Q: What surface does this nanobody cover on its target, the bacterial mRNA interferase YafQ?

Target sequence: MKHIRRSTQFKKDYKGAKKSGKNLAELQKVIYQLAAGKQLEPSYNDHPLLGNYRGCRECHIEPDWLLIYKTKETELALVRTGSHSELF

Starting nanobody: QWQLVESGGGLVQAGGSLRLSCTASGFTLSDYFNAWYRQTAGNEREWVAFILIGGYINYAKSVKGRFTISRDNAKNTVYLQMNSLKPEDTAVYYCATRDLGSYSLDLIHWGQGTPVTVSS

The two are predicted to dock like this:
Amino acid sequence: MKHIRRSTQFKKDYKGAKKSGKNLAELQKVIYQLAAGKQLEPSYNDHPLLGNYRGCRECHIEPDWLLIYKTKETELALVRTGSHSELF
Amino acid sequence: QWQLVESGGGLVQAGGSLRLSCTASGFTLSDYFNAWYRQTAGNEREWVAFILIGGYINYAKSVKGRFTISRDNAKNTVYLQMNSLKPEDTAVYYCATRDLGSYSLDLIHWGQGTPVTVSS
Repeated sequence: MKHIRRSTQFKKDYKGAKKSGKNLAELQKVIYQLAAGKQLEPSYNDHPLLGNYRGCRECHIEPDWLLIYKTKETELALVRTGSHSELF
Repeated sequence: QWQLVESGGGLVQAGGSLRLSCTASGFTLSDYFNAWYRQTAGNEREWVAFILIGGYINYAKSVKGRFTISRDNAKNTVYLQMNSLKPEDTAVYYCATRDLGSYSLDLIHWGQGTPVTVSS
């Protein structure tokens, strides 16, 4: 299982999601599936990003709730989580 | 003060069973990632199993089908039921928990460990 690293902004984003009553169980499920090297279900719409997030991927926890992350051989870096308008 | 205390380790013959317990104090265990790790002499700790906030469970390939993780929220306790034990399961077993969103908790919290010895 990959080592999970969190950015400072991800920690803020996560706390905001918790305060707004988001389903943290679903977010955690996706994070630990990625850390275990599992392929996500197609409904998560996992894909690479360009521009300011080049080298990152995004997936959809909900239609307007994203996880932006980066994978390496031994590490999963959690970059951001939030709505499209918050992250872009 | 967050604490995790493991128990239930011991000596058992190959093919036998043990049930490990991990009781948390100072926090509600089900609000966090809960996992079991194990460590053999001279090696790094290896992941064995986890249970998530929503009850999603997964296992390392080497223990799948033999080990079962569970959680009793009323007792604030996570269990590892180990069946069909093999000598290669001999290790110190550690309970771990992690908060993904806390600024003050950027670490995995570990218990003290409970030794398990499986004799042939």

A: It covers a largely helical, lysine-rich face and an adjoining strand. The binder's CDR3 lies against target Ile4 and Arg6 on the strand and the helical stretch from Lys11 to Lys15. CDR1 and CDR2 meet the stretch from Ala25 to Gln33. Numbering is sequential along each chain and follows no antibody scheme. All structures and binding outcomes here are computed, and none has been measured.

Q: Does tryptophan in place of the binder's Tyr103 improve recognition of the target?

A: No, predicted recognition worsens. Tyr103 in CDR3 rests against target Lys11, Lys12 and Lys15, whose long side chains suit an aromatic face. The larger ring may fit less well, but the variant has no reliable pose to show it.

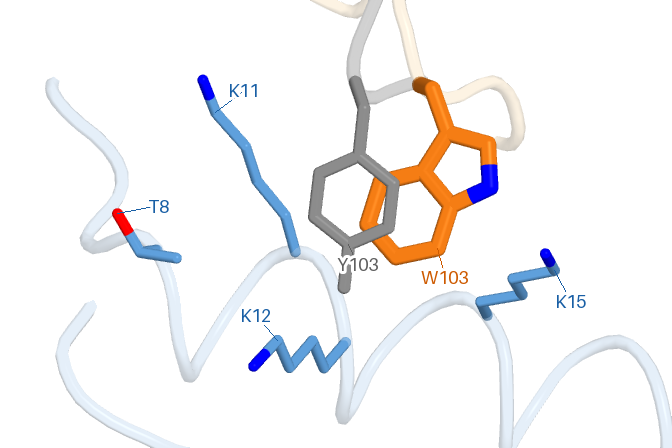
Tryptophan (orange) in place of Tyr103 (gray), with target Thr8, Lys11, Lys12 and Lys15 in blue. Only one of the repeated predictions is pictured each time, with dashes for its possible hydrogen bonds; the description keeps to bonds found in a majority of the models.

Q: Is serine in place of Asp99 worth synthesizing if I want tighter binding?

A: No, it is predicted to bind worse. This CDR3 aspartate hydrogen-bonds to target Arg6 through its backbone, which serine could also do. The variant's placement is uncertain, though losing a negative charge beside a basic surface is a plausible cost.

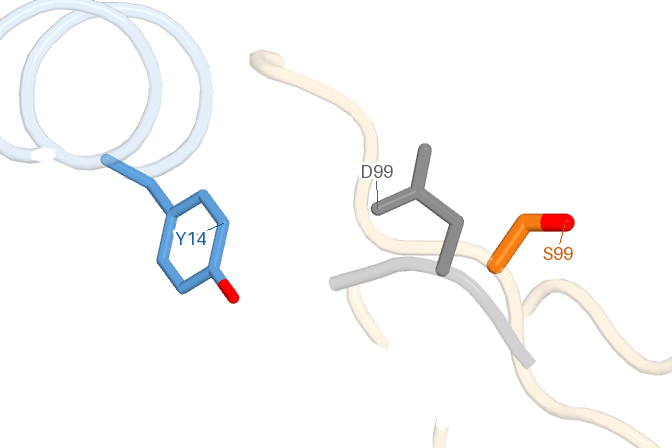
Serine in place of Asp99, overlaid on the earlier pose near target Tyr14.

Q: How would you describe the impact of tyrosine in place of Ser102?

A: Negative, the predictions suggest. Ser102 in CDR3 only grazes target Arg6 and Lys11. A bulky ring might crowd the loop, but no dependable structure confirms that.

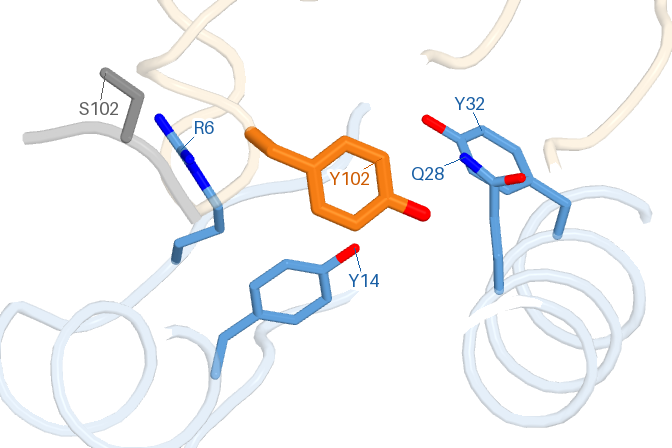
Tyrosine in place of Ser102, overlaid on the earlier pose with target Arg6, Tyr14, Gln28 and Tyr32.

Q: Does aspartate in place of Asn58 confer better recognition?

A: Yes, predicted recognition improves, and this becomes the best design so far. Asn58 in CDR2 brushes target Ala36 and Lys38, whereas the similarly sized aspartate forms a salt bridge with Lys38, the likely source of the gain. Binder Tyr56 also shifts its hydrogen bond from Lys38 to target Gln33.

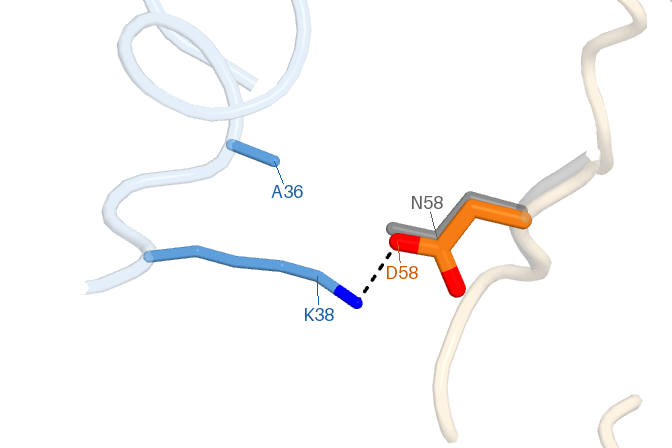
Aspartate in place of Asn58, beside target Ala36 and Lys38.

Q: With Asp58 carried forward, is serine in place of Gly101 worth making?

A: No, it is expected to bind far worse. Gly101 in CDR3 lightly touches target Arg6, Lys11, Tyr14 and Lys15. The variant cannot be placed confidently, but the loop may need glycine's small size or backbone freedom.

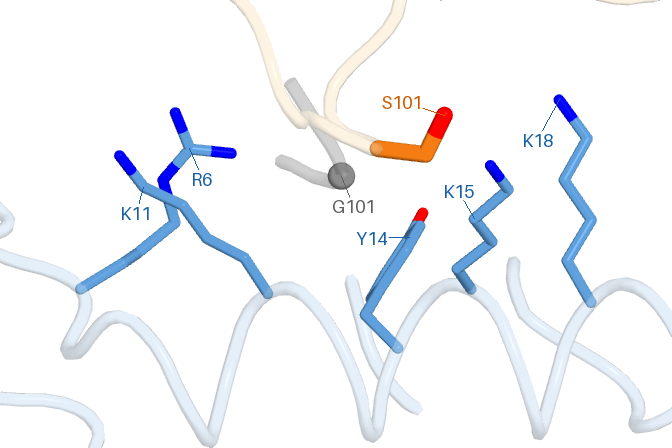
Serine in place of Gly101, among target Arg6, Lys11, Tyr14, Lys15 and Lys18.

Q: What is the impact of proline in place of Tyr56?

A: Strongly negative, by prediction. Tyr56 in CDR2 lies against target Lys29 and Gln33 and hydrogen-bonds to the latter. Proline has neither the reach nor the hydroxyl, and it restricts the backbone. Any of these could matter, since its pose is unresolved.

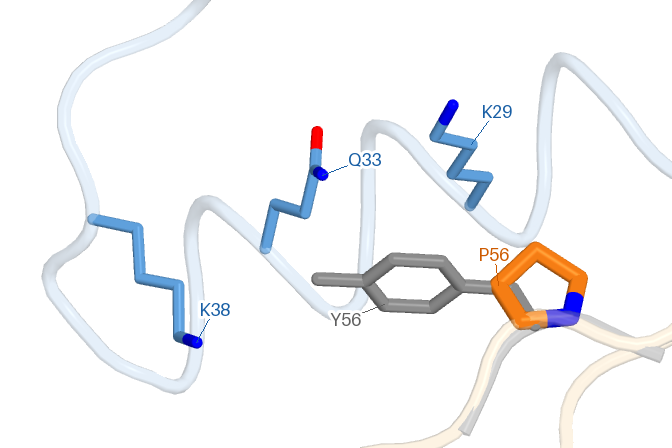
Proline in place of Tyr56, overlaid on the earlier pose with target Lys29, Gln33 and Lys38.

Q: Does phenylalanine in place of Leu100 improve recognition?

A: No, modelled recognition worsens sharply. Leu100 in CDR3 nestles against target Tyr14 and Ile31 while its backbone bonds to Arg6. Phenylalanine is also hydrophobic, so shape or size may be the problem, although no trustworthy pose emerges.

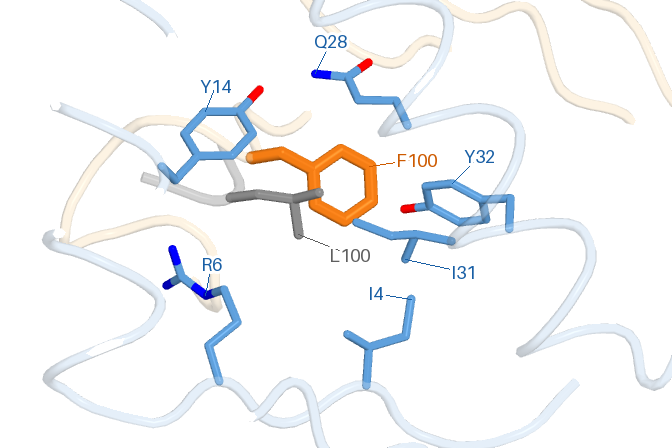
Phenylalanine in place of Leu100, with target Ile4, Arg6, Tyr14, Gln28, Ile31 and Tyr32.

Q: Would proline in place of Leu105 be worth synthesizing?

A: No, predicted binding is weaker. Leu105 in CDR3 makes only glancing contact with target Arg6 and Lys11, and the variant's position is unclear. The contacts do not explain the loss.

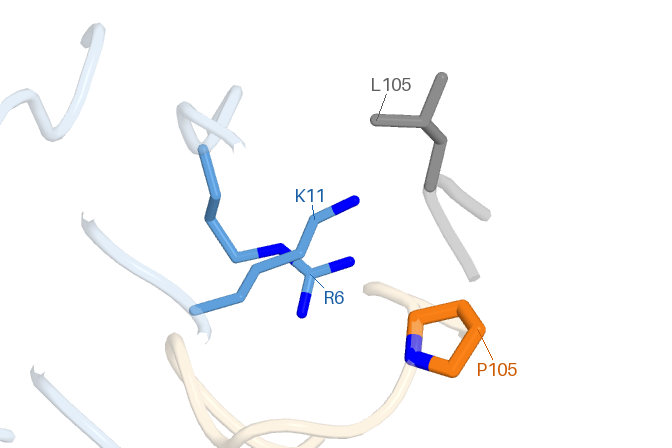
Proline in place of Leu105, overlaid on the earlier pose near target Arg6 and Lys11.

Q: How does tyrosine in place of that same Leu105 affect binding?

A: Very negatively, in the predictions. Again there is no reliable pose to compare with leucine's light contacts. As both proline and tyrosine fare worse, leucine may help maintain the loop's shape.

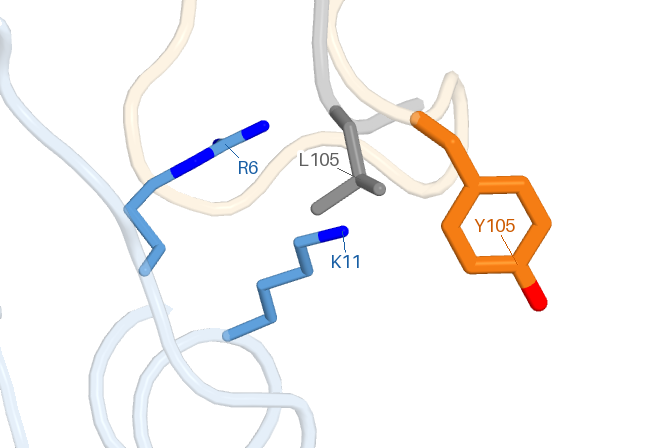
Tyrosine in place of Leu105, near target Arg6 and Lys11.

Q: Does aspartate in place of Leu107 give better recognition?

A: Yes, predicted recognition improves greatly, making this the best design so far. Leu107 in CDR3 has no consistent contact with the target, but aspartate settles against target Arg6 and forms a salt bridge. Binder Arg98 also gains packing against target Ile4. The acid may additionally ease repulsion between Arg98 and Arg6, which lie close together.

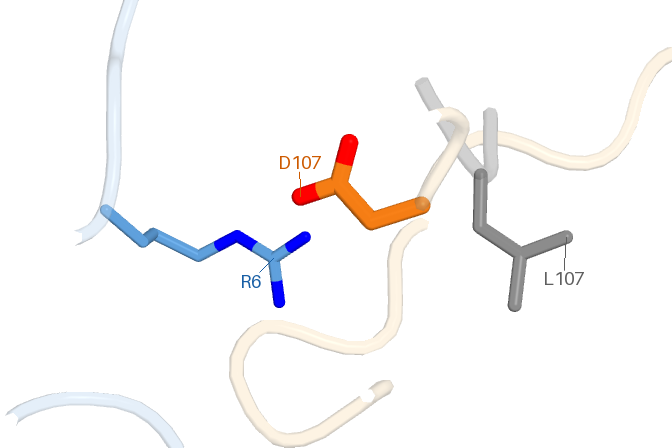
Aspartate in place of Leu107, beside target Arg6.

Q: Keeping Asp58 and Asp107, is tyrosine in place of Arg98 worth making?

A: No, it is predicted to bind far worse. At this CDR3 position, tyrosine still touches target Ile4 but loses arginine's hydrogen bond to that residue's backbone. Contacts also shift around target Tyr32: binder Phe33 and Leu52 leave it while Tyr56 and Asp58 engage it, and Tyr56 loses target Lys29. That disturbance seems to outweigh removing a positive charge near Arg6.

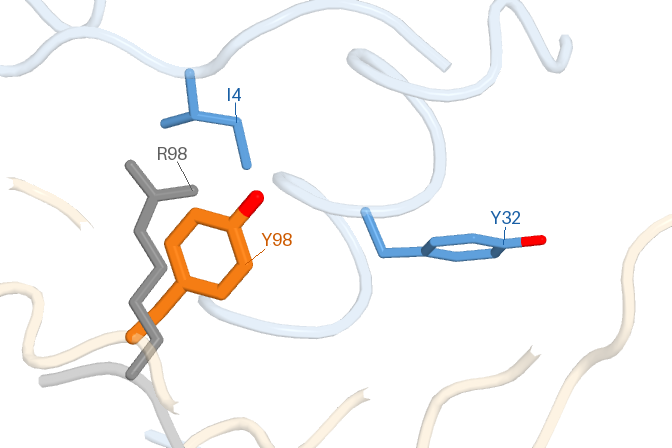
Tyrosine in place of Arg98, with target Ile4 and Tyr32.

Q: How would you describe the impact of glutamate in place of Gly54?

A: Negative, as computed. Gly54 in CDR2 skims target Ala25. Glutamate packs more fully there, but binder Leu100 loses packing against target Arg6. The new charge gains no salt bridge, and nearby target Glu26 may disfavor it.

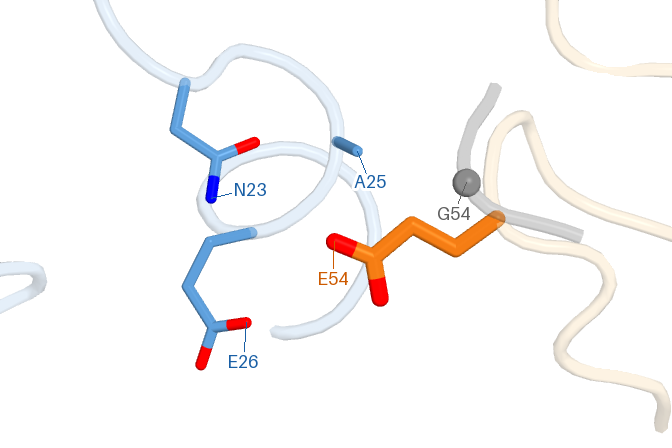
Glutamate in place of Gly54, near target Asn23, Ala25 and Glu26.

Q: Does tyrosine in place of Asp107 improve recognition?

A: No, predicted recognition is much worse. Aspartate's salt bridge and packing with target Arg6 give way to a faint touch, which supports the idea that charge pairing matters here.

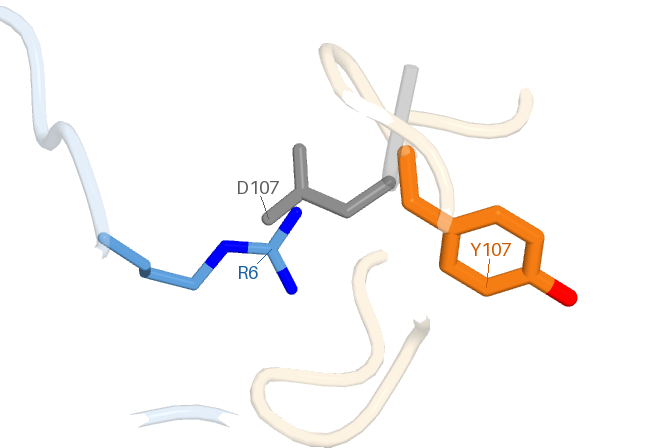
Tyrosine in place of Asp107, beside target Arg6.

Q: Is threonine in place of Arg98 worth synthesizing?

A: No, expected binding is far weaker. Threonine is probably too short to reproduce arginine's contacts with target Ile4, although its own contacts remain uncertain.

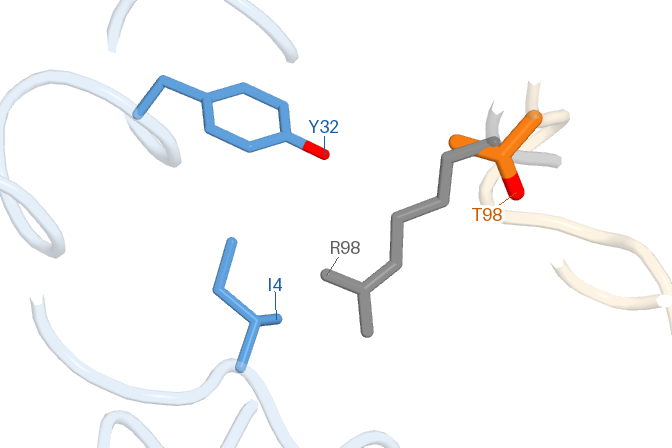
Threonine in place of Arg98, with target Ile4 and Tyr32.

Q: What effect does glutamate in place of Gly101 have?

A: A strongly negative one, by prediction. Where glycine only brushes the target, glutamate presses against Tyr14 and Lys18 and forms a salt bridge with Lys18. Binder Leu100 gains contact with target Gln28, and Tyr103 a backbone hydrogen bond to Lys11. However, binder Ile53, Arg98 and Asp107 lose packing against target Ala25, Ile4 and Arg6, respectively. Accommodating a side chain here may unseat the wider interface.

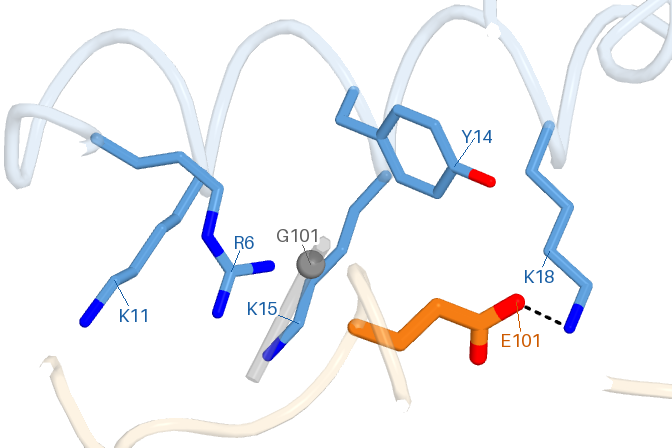
Glutamate in place of Gly101, among target Arg6, Lys11, Tyr14, Lys15 and Lys18.

Q: Does glutamate in place of Arg98 confer better recognition?

A: No, computed recognition falls steeply. An acid near target Arg6 sounds attractive, but it replaces the side chain that engages Ile4, and no convincing pose results. Together with the tyrosine and threonine trials, this suggests arginine's fit outweighs any local repulsion.

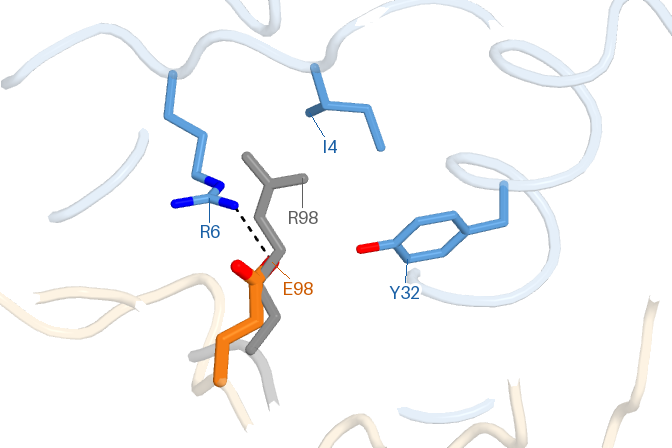
Glutamate in place of Arg98, with target Ile4, Arg6 and Tyr32.

Q: Would asparagine in place of Gly101 be worth making?

A: No, it is predicted to bind far worse. Its contacts cannot be assigned reliably, but serine, glutamate and asparagine all point toward a need for glycine's compactness or flexibility beside this target helix.

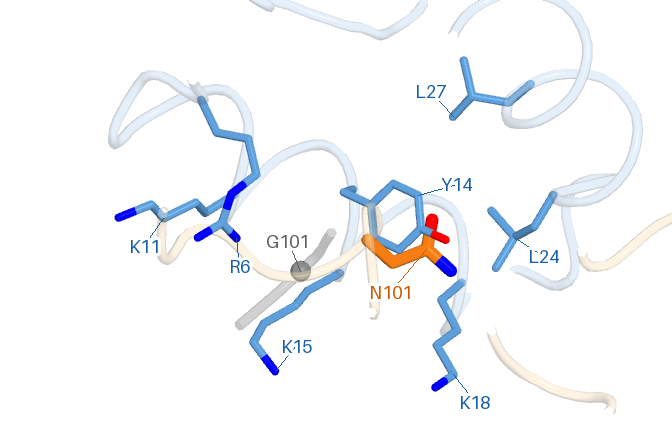
Asparagine in place of Gly101, overlaid on the earlier pose near target Arg6, Lys11, Tyr14, Lys15 and Lys18.

Q: What is the impact of isoleucine in place of Asp107?

A: Strongly negative, the predictions say. The pose is uncertain, but isoleucine cannot form a salt bridge with target Arg6. Leucine and tyrosine share that limitation, and both also fall far behind aspartate.

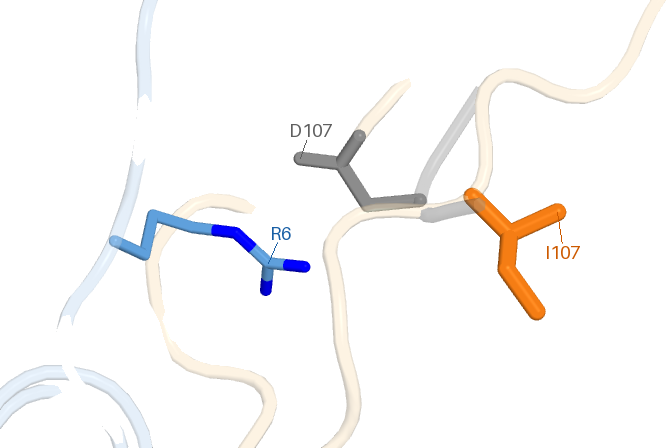
Isoleucine in place of Asp107, overlaid on the earlier pose beside target Arg6.

Q: Does proline in place of Phe33 improve recognition?

A: Yes, predicted recognition improves greatly, and the substitution is kept. Phe33 in CDR1 rests on target Tyr32, while proline contacts both Tyr32 and Gln28. Binder Ile53 gains packing against target Leu24, and Gly101 a backbone hydrogen bond to Lys15. In exchange, binder Arg98 loses its hydrogen bond to Ile4, and Leu100 its packing against Arg6. The smaller, rigid ring may let the neighboring loops seat better.

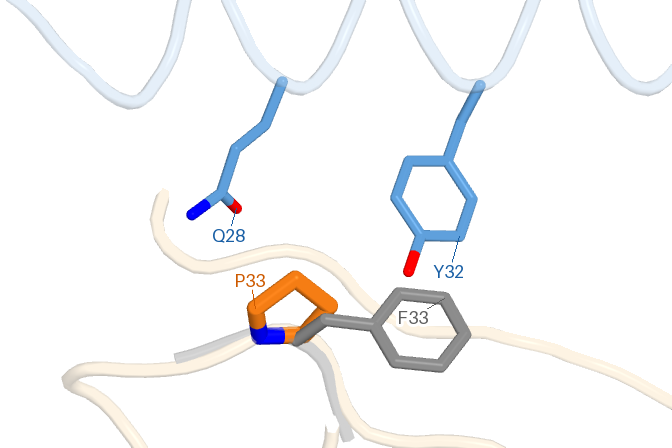
Proline in place of Phe33, against target Gln28 and Tyr32.

Q: Which design is best overall?

A: The one combining Pro33, Asp58 and Asp107. It ranks far above the start, with a confidently predicted interface.

Final sequence: QWQLVESGGGLVQAGGSLRLSCTASGFTLSDYPNAWYRQTAGNEREWVAFILIGGYIDYAKSVKGRFTISRDNAKNTVYLQMNSLKPEDTAVYYCATRDLGSYSLDDIHWGQGTPVTVSS

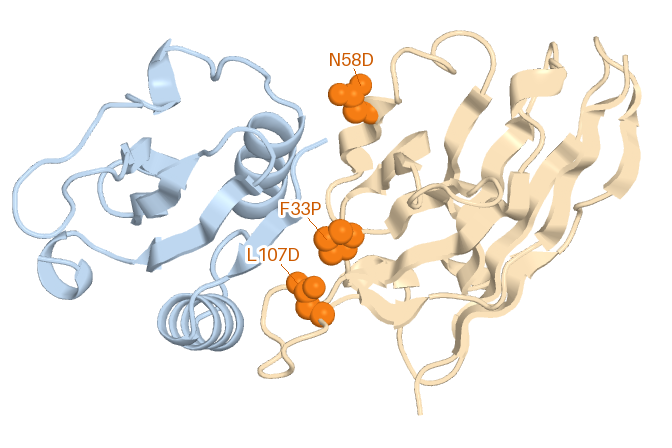
The final complex, with YafQ pale blue, the nanobody pale orange and side chains that differ from the start as orange spheres.

Q: What does this target want from a binder?

A: The predictions favor acids placed where they can pair with its positive charges: binder Asp58 with target Lys38, and Asp107 with Arg6. Arg6 looks like a hub, since it also makes backbone hydrogen bonds with binder Asp99, Leu100, Ser102 and Ser104.

They also favor well-fitted packing. Compact Pro33 joins binder Phe50, Leu52 and Ile53 around target Gln28 and Tyr32, while Trp47 covers target Met1. Binder Tyr56 and Tyr103 lie against target lysines, Leu100 meets Tyr14, and the long Arg98 reaches Ile4.

They disfavor larger rings at binder positions 100, 102 and 103, proline at 56, and the replacements tried for Arg98, Asp99, Gly101, Leu105 and Asp107. Nor do they reward negative charge everywhere: glutamate at 54, 98 or 101 lowers predicted binding, at 101 despite a new salt bridge. A charge pair appears to help only when the rest of the interface stays seated.